Client: The target is a transcription elongation factor from Rhodobacterales: MSRAFVNEDAGSDRPDLPELPVSPGPNILTPRGLVALQARIFQRQADLAALKARPDRLDKLPEAAAERDLRWLDARLKAAVVIDPAQHDLTEVAFGLCVTVADDDGRTTTYEIVGEDEADAARNRIAPNSPLARALLGAQVGDMVTWTRPSGNLDLEVVGIAHAHP

The starting minibinder is: QSSSSRFRRSIEALMELAAMMFSRLLKLFERLEKNGQEVSDEVAAEMFEPMIKHLEDFIKAMKKAQEEEEGQ

Predicted starting complex, target first:
């Protein structure tokens, strides 16, 4: 009776990793966001292929993590709804546009309204369901909006609407 | 013998990766068309760029592994 080596049986030794939470509803994306999502998927696919090609696959955690990540990314792609802002006119704040606001002191800040997966506070990229974006969407230049925050409400005037640069 | 088997596995892995990546893009474009969300040719071309890069990187890794095996 010969005993087969089980070094290729990765599934039975695979760590149980918690699934990543998936935000409910459609995944609204700009065209740039769709390209980025697909690029993330390709990166993790390549990562997984390289991990499976390792001479020694005893540590299964990286493969399990890559597979978990791919399941999450696939869910985001399946839910994706692409909205191209290039055809938006600039009469009101809409998804994919840049909006410049002024506070009571006249200080201005420019925000870009992007998909949830594209949000980046350091670059003033805000998700459409965020309190600030919800206050801004549909507003026109000259409108006052209120940003509802736990630290207190902030009144802002919309002073400009523009297309985002790539 | 061992190097021949490793080479075959590497080619098969490359073919599987490429097939998965092309199939995924094809399915995505079909879904976008079905939903009336076709992207511009420029956006579509940008999706191929990272796929090509990853396939090139895989090929480079294969060549490096083969050179190390031959160079002993």
């Amino acid at each position: 009776m010969s005993r087969a080596f089980v070094n290729e049986d990765a599934g039975s030794d695979r760590p149980d990793l918690p699934e990543l939470p998936v935000s409910p509803g459609p995944n609204i994306l700009t065209p740039r966001g769709l390209v980025a999502l697909q690029a993330r998927i390709f990166q993790r696919q390549a990562d997984l292929a390289a991990l499976k090609a390792r001479p020694d696959r005893l540590d299964k955690l990286p493969e399990a993590a890559a597979e978990r990540d791919l399941r999450w990314l696939d869910a985001r792609l399946k839910a994706a709804v692409v909205i191209d802002p290039a055809q938006h006119d600039l009469t009101e704040v809409a998804f994919g546009l840049c909006v410049t606001v002024a506070d009571d002191d006249g200080r201005t800040t420019t925000y870009e309204i992007v998909g949830e997966d594209e949000a980046d506070a350091a670059r003033n990229r805000i998700a459409p369901n965020s309190p600030l974006a919800r206050a801004l969407l549909g507003a026109q230049v000259g409108d006052m909006v209120t940003w509802t925050r736990p630290s207190g409400n902030l009144d802002l005037e919309v002073v400009g609407i523009a297309h985002a640069h790539p | 013998q061992s190097s021949s088997s490793r080479f075959r596995r590497s080619i098969e892995a490359l073919m599987e990766l490429a097939a998965m990546m092309f199939s995924r893009l094809l399915k995505l474009f079909e879904r976008l068309e079905k939903n009336g969300q076709e992207v511009s040719d420029e956006v579509a071309a940008e999706m191929f760029e990272p796929m090509i890069k990853h396939l090139e990187d895989f090929i480079k890794a294969m060549k490096k592994a083969q050179e190390e095996e031959e160079g002993q």

Consultant: Every structure and outcome here is computed rather than measured, with each effect judged by comparing predicted interfaces.

Client: In the binder, is leucine in place of both Arg24 and His54 likely to harm binding?

Consultant: Yes, the predicted harm is large. Arg24, on the binder's first helix, lies against target Gln38 and Ile41 and forms a salt bridge with Asp74. His54, on the second helix, meets target Phe42, Gln43 and Ala46. This candidate has no reliable placement, perhaps because leucine at 24 cannot pair with polar neighbours, though either substitution could contribute. The starting design remains the running best.

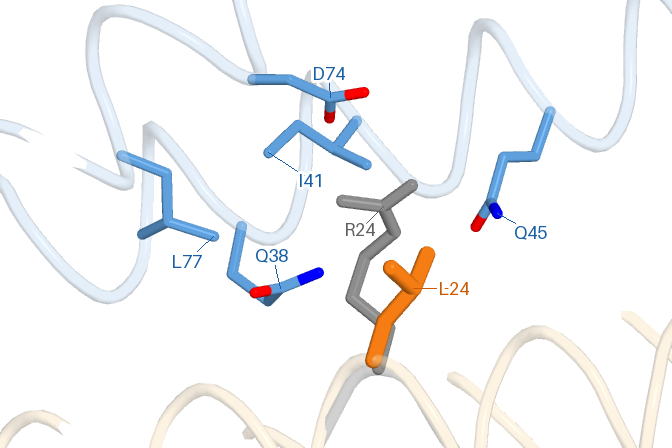
Leucine (orange) in place of binder Arg24 (gray), overlaid on the earlier pose, with target Gln38, Ile41 and Asp74 in blue. Throughout, dashed lines are the polar contacts of just the one model drawn; the text goes by what most predictions agree on, which may be fewer bonds.

Client: Is a candidate with phenylalanine in place of Met21 and leucine in place of Arg24 worse at binding than the running best?

Consultant: Yes, it is predicted to be far worse. Binder Met21, on the first helix, rests against target Phe42 and Gln45, where a rigid ring may fit less easily than a flexible chain. The new contacts are uncertain, and either substitution could be responsible.

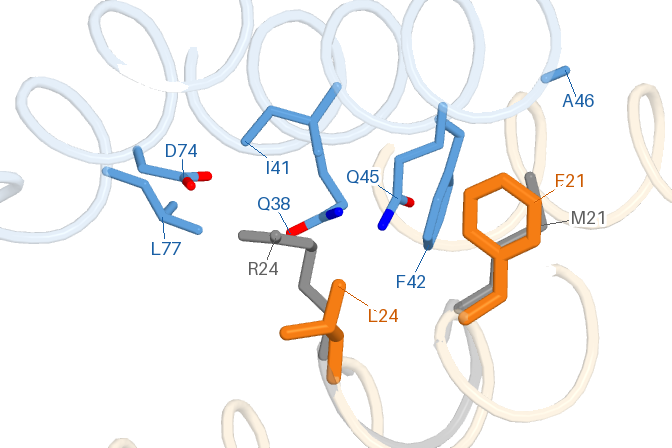
Binder Phe21 and Leu24 overlaid on the earlier pose, near target Phe42, Gln45 and Asp74.

Client: Rank glutamine in place of Met20, plus lysine in place of Met21, against the running best: which binds more strongly?

Consultant: The running best, by a wide predicted margin. Binder Met20 only grazes target Gln45, while Met21 covers target Phe42. A charge beside that ring may be costly, though the candidate gives no dependable structure to check.

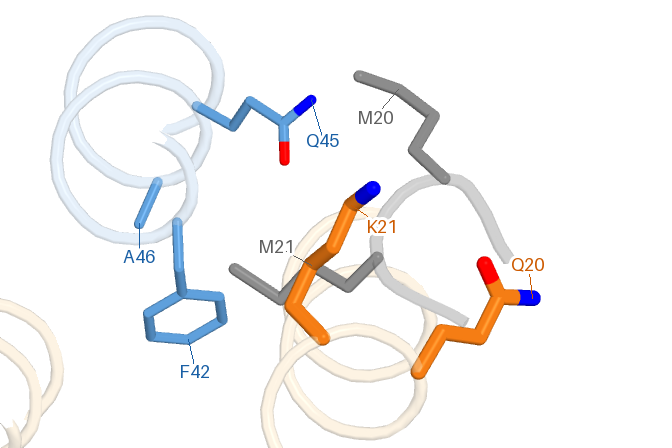
Gln20 and Lys21 substituted into the binder, beside target Phe42, Gln45 and Ala46.

Client: Would a candidate with tyrosine in place of both Met47 and Phe58 bind the target better or worse than the running best?

Consultant: Much worse, the prediction says. On the binder's second helix, Met47 contacts target Leu34 and Val35, and Phe58 contacts target Ala49. These nonpolar patches may not accommodate extra bulk or hydroxyl groups, but where the tyrosines would sit is unresolved.

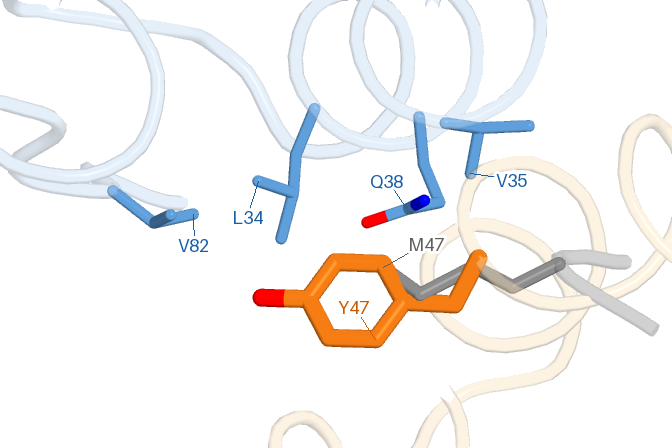
Tyrosine in place of binder Met47, overlaid on the earlier pose near target Leu34 and Val35.

Client: Are phenylalanine in place of Leu17 and isoleucine in place of Leu25 likely to be harmful?

Consultant: Yes, the computed loss is large. On the first helix, binder Leu17 spans target Gln45, Ala46 and Ala49, and phenylalanine loses Ala49. Binder Leu25 bridges target Gln38 and Phe42, and isoleucine keeps only Phe42. Binder Arg24 also loses its contact with target Gln38. Both replacements are hydrophobic, which suggests that shape matters here too.

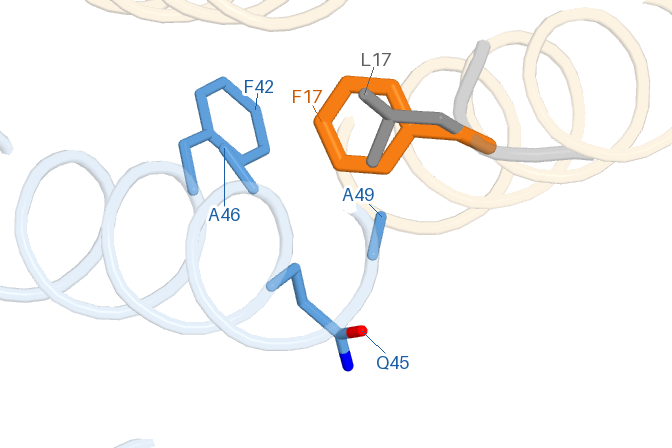
Phenylalanine in place of binder Leu17, with target Gln45, Ala46 and Ala49.

Client: Is isoleucine in place of Leu25, with tyrosine in place of Glu46, worse than the running best?

Consultant: Yes, computed binding is far worse, with no clear docking position. In the running best, second-helix Glu46 leans on target Val35, and Leu25 on target Gln38 and Phe42. Isoleucine branches closer to the backbone and may fit less well, but the tyrosine could also contribute.

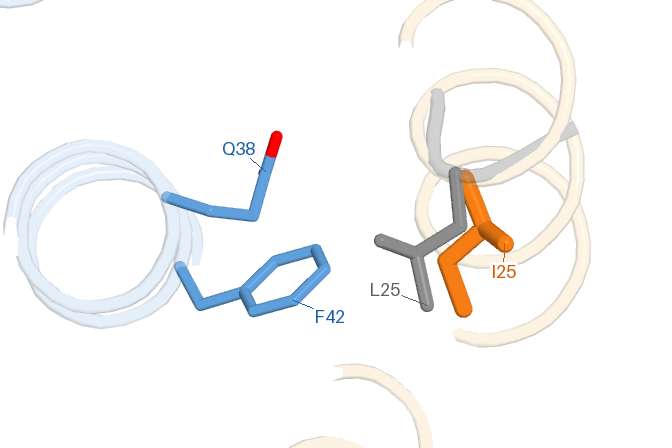
Isoleucine in place of binder Leu25, overlaid on the earlier pose beside target Gln38 and Phe42.

Client: Which binds more strongly, the running best or a candidate with serine in place of Met20 and isoleucine in place of Met21?

Consultant: The running best is predicted to be much stronger. Both replacements shorten side chains facing target Gln45, and isoleucine may not follow the ring of target Phe42 as methionine does. That is an inference, since the candidate cannot be placed with confidence.

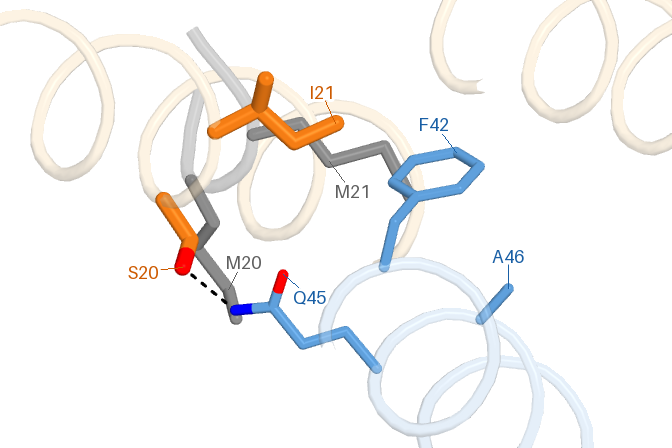
Ser20 and Ile21 substituted into the binder, near target Phe42 and Gln45.

Client: Would a candidate with glycine in place of Met47 and valine in place of His54 bind better or worse?

Consultant: Far worse in the prediction, which settles on no trustworthy arrangement. Glycine removes the side chain covering target Leu34 and Val35, while valine puts a branched group where histidine meets target Phe42 and Gln43. Neither favors helices, so the binder's second helix may also suffer.

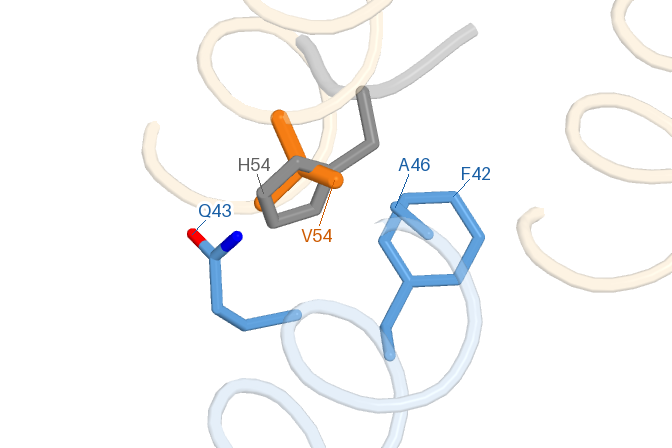
Valine in place of binder His54, with target Phe42, Gln43 and Ala46.

Client: Are valine in place of Leu25 and isoleucine in place of Leu28 likely to hurt?

Consultant: Yes, a large loss is expected. On the binder's first helix, Leu25 reaches target Gln38 and Phe42, and Leu28 reaches target Leu77. Branching next to the backbone could spoil that reach or strain the helix, although the new contacts cannot be read reliably.

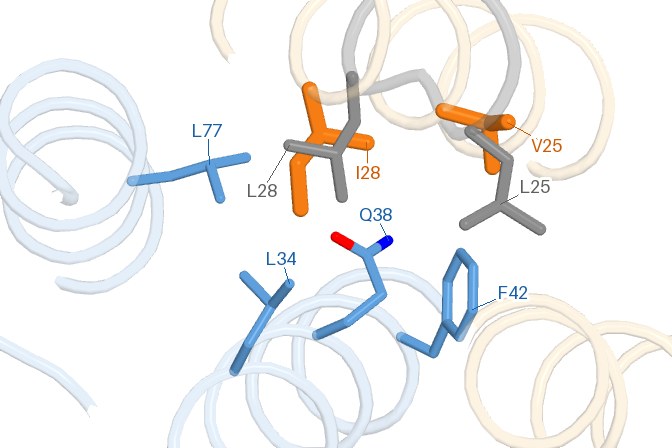
Val25 and Ile28 substituted into the binder, with target Gln38, Phe42 and Leu77.

Client: Is tyrosine in place of Leu25, with proline in place of Glu46, worse than the running best?

Consultant: Yes, far worse as modelled, with no credible bound position. Tyrosine may crowd the space leucine fills by target Gln38 and Phe42. Proline lacks a backbone amide hydrogen and could distort the second helix where it meets target Val35.

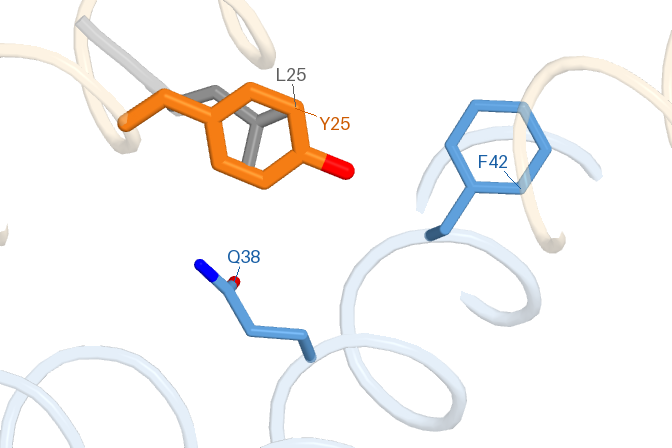
Tyrosine in place of binder Leu25, beside target Gln38 and Phe42.

Client: How does tyrosine in place of both Leu17 and Leu32 rank against the running best?

Consultant: The running best is expected to bind much more strongly. Binder Leu17 nestles against target Gln45, Ala46 and Ala49, while Leu32, further along the first helix, just brushes target Leu34 and Val82. A large ring at either site might hold the helix away from the target, but the candidate's placement is unclear.

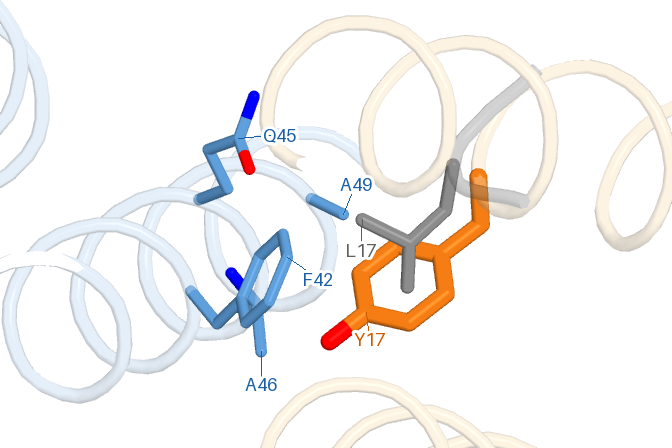
Tyrosine in place of binder Leu17, overlaid on the earlier pose near target Gln45, Ala46 and Ala49.

Client: Would a candidate with methionine in place of Leu25 and tryptophan in place of Glu46 bind better or worse?

Consultant: It is predicted to bind far worse. Methionine may lack leucine's fit against target Gln38 and Phe42, or tryptophan may be too large beside target Val35. The candidate's geometry is too uncertain to say which.

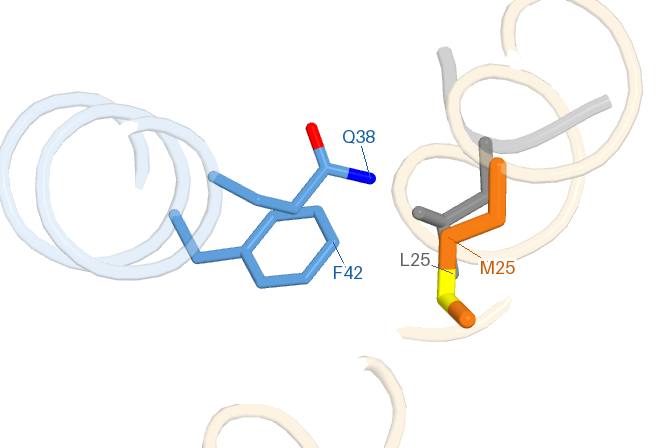
Methionine in place of binder Leu25, with target Gln38 and Phe42.

Client: Are leucine in place of Gln37 and tyrosine in place of Phe58 likely to be harmful?

Consultant: Yes, the modelled harm is large. Gln37, in the loop between the binder's helices, lies against target Val81, and Phe58 against target Ala49. Leucine removes the loop residue's polar amide, and tyrosine adds a hydroxyl near a nonpolar patch. Without a dependable structure, neither can be singled out.

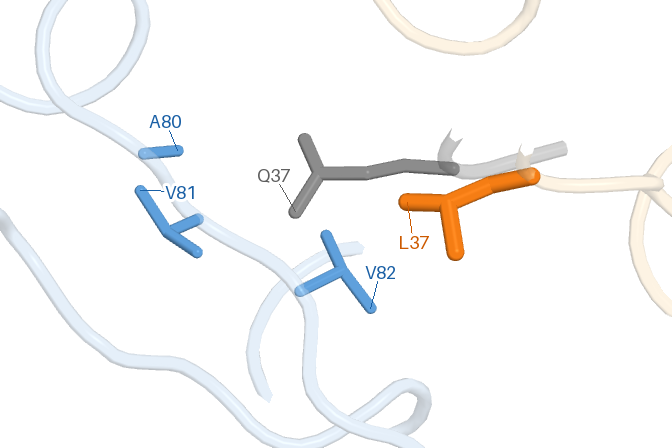
Leucine in place of binder Gln37, overlaid on the earlier pose beside target Ala80, Val81 and Val82.

Client: Is a candidate with glutamine in place of Arg24 and alanine in place of Pro50 worse at binding than the running best?

Consultant: No, it is predicted to be better, and it becomes the running best with both substitutions carried forward. Binder Gln24 gives up arginine's contacts with target Gln38, Ile41 and Asp74, and instead hydrogen-bonds to target Gln45. Binder Ala50 touches target Ala39 just as proline does, but may allow a more regular second helix. Meanwhile, binder Met21 loses target Gln45, and binder His54 loses target Ala46. Either substitution could account for the gain, but the salt bridge appears dispensable in this combination.

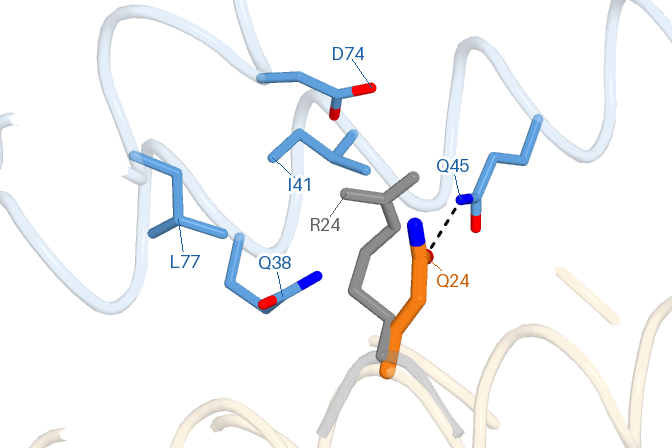
Glutamine in place of binder Arg24, with target Gln38, Ile41, Gln45 and Asp74.

Client: Rank valine in place of Ala50, plus arginine in place of Met62, against the running best: which binds more strongly?

Consultant: Neither; they look equivalent in the prediction. Valine keeps target Ala39 and adds Phe42, and binder His54 gains a hydrogen bond to target Gln43. Further along the second helix, Met62 rests on target Ala53, which arginine only skims. The gains and the loss may cancel, and the running best keeps Ala50 and Met62.

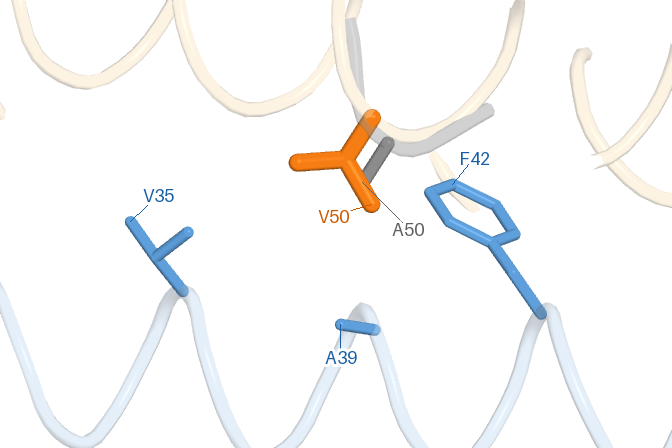
Valine in place of binder Ala50, with target Val35, Ala39 and Phe42.

Client: Would a candidate with isoleucine in place of Leu17 and glycine in place of Leu32 bind better or worse?

Consultant: Far worse, as computed. Isoleucine may not match leucine's fit across target Gln45, Ala46 and Ala49. Binder Leu32 has only glancing contact with target Leu34 and Val82, but glycine could loosen the first helix. Both ideas are tentative, as no convincing complex emerges.

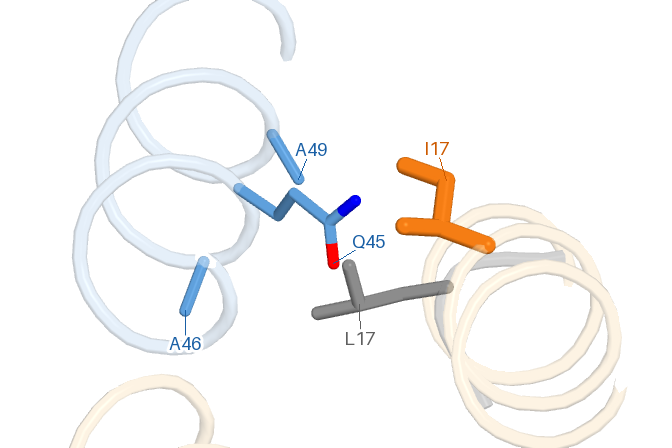
Isoleucine in place of binder Leu17, overlaid on the earlier pose near target Gln45, Ala46 and Ala49.

Client: Are tryptophan in place of Met21 and aspartate in place of Gln24 likely to harm binding?

Consultant: Yes, a large drop is predicted. Tryptophan keeps methionine's contact with target Phe42, adds Gln45 and Ala46, and hydrogen-bonds to Gln45. Binder His54 also gains hydrogen bonds to target Gln43 and the backbone of Ala39. However, the shorter aspartate loses glutamine's hydrogen bond and hardly reaches target Gln45, and binder Phe58 loses contact with target Ala50. A negative charge in the vicinity of target Asp74 may be unfavorable, or the bulky ring may shift the binder. The contacts alone do not explain the size of the drop.

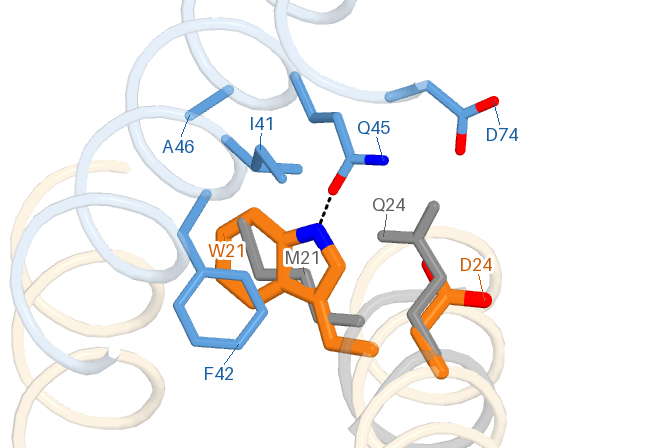
Trp21 and Asp24 substituted into the binder, with target Phe42, Gln45, Ala46 and Asp74.

Client: Is proline in place of Glu38, with alanine in place of His54, worse than the running best?

Consultant: No, its predicted binding is better, and both substitutions are kept. Binder position 38 lies in the loop and has no consistent target contact as either residue, though proline may stiffen the turn. Binder His54 meets target Phe42 and Gln43, and alanine retains only Phe42. Elsewhere, binder Met47 gains target Gln38, while binder Gln37 no longer lies against target Val81. A small, helix-favoring residue may let the second helix settle more comfortably, but its effect cannot be separated from the proline's.

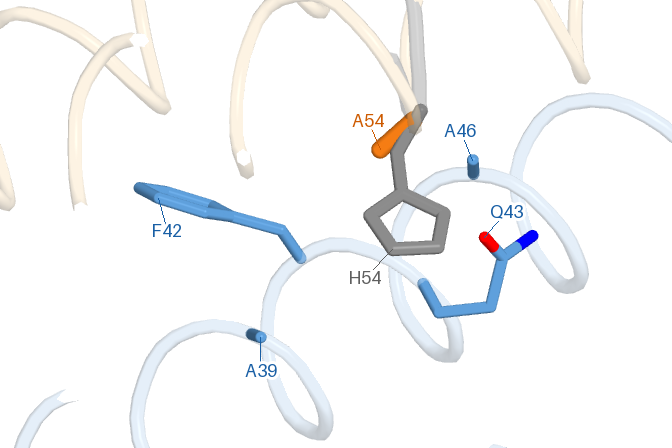
Alanine in place of binder His54, with target Ala39, Phe42, Gln43 and Ala46.

Client: Which design is best overall?

Consultant: That last candidate, which differs from the start by Gln24, Pro38, Ala50 and Ala54. It has a confidently modelled interface and is predicted to bind far better than the starting design. Its sequence is: QSSSSRFRRSIEALMELAAMMFSQLLKLFERLEKNGQPVSDEVAAEMFEAMIKALEDFIKAMKKAQEEEEGQ

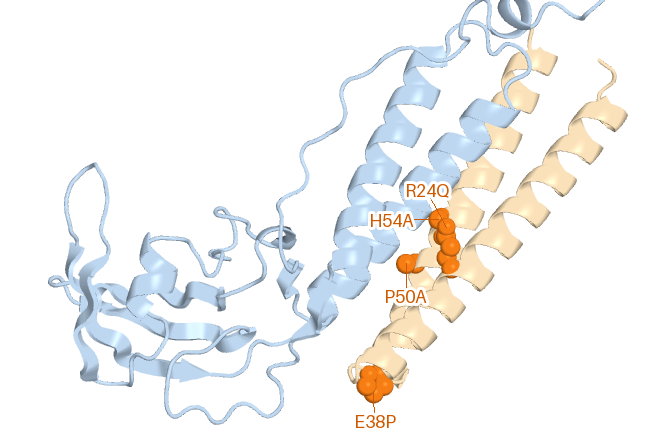
The whole final complex, with the target pale blue, the binder pale orange and the side chains that differ from the start as orange spheres.

Client: What does this target want from a binder?

Consultant: The predictions favor a closely fitted, mostly nonpolar face around target Phe42, which binder Met21, Leu25, Met51 and Ala54 all touch. On one side, binder Leu17, Phe58 and Met62 cover the target's alanines at 46, 49, 50 and 53. On the other, binder Met47 covers target Leu34 and Val35, and binder Leu28 meets target Leu77. Polar side chains supply hydrogen bonds: binder Gln24 to target Gln45, and binder Arg31 and Gln37 to the target backbone at Leu77 and Val82, respectively.

They favor keeping leucine at binder positions 17, 25 and 28 and methionine at 21 and 47, with glutamine at 24, proline at 38, alanine or perhaps valine at 50, and alanine at 54. They disfavor candidates with aromatic rings at 17, 21, 25, 46 or 47, tyrosine at 58, leucine or aspartate at 24, glycine within the helices, or branching next to the backbone at the first helix's contact sites. Every candidate changes two positions at once, so each of these preferences is inferred from a pair.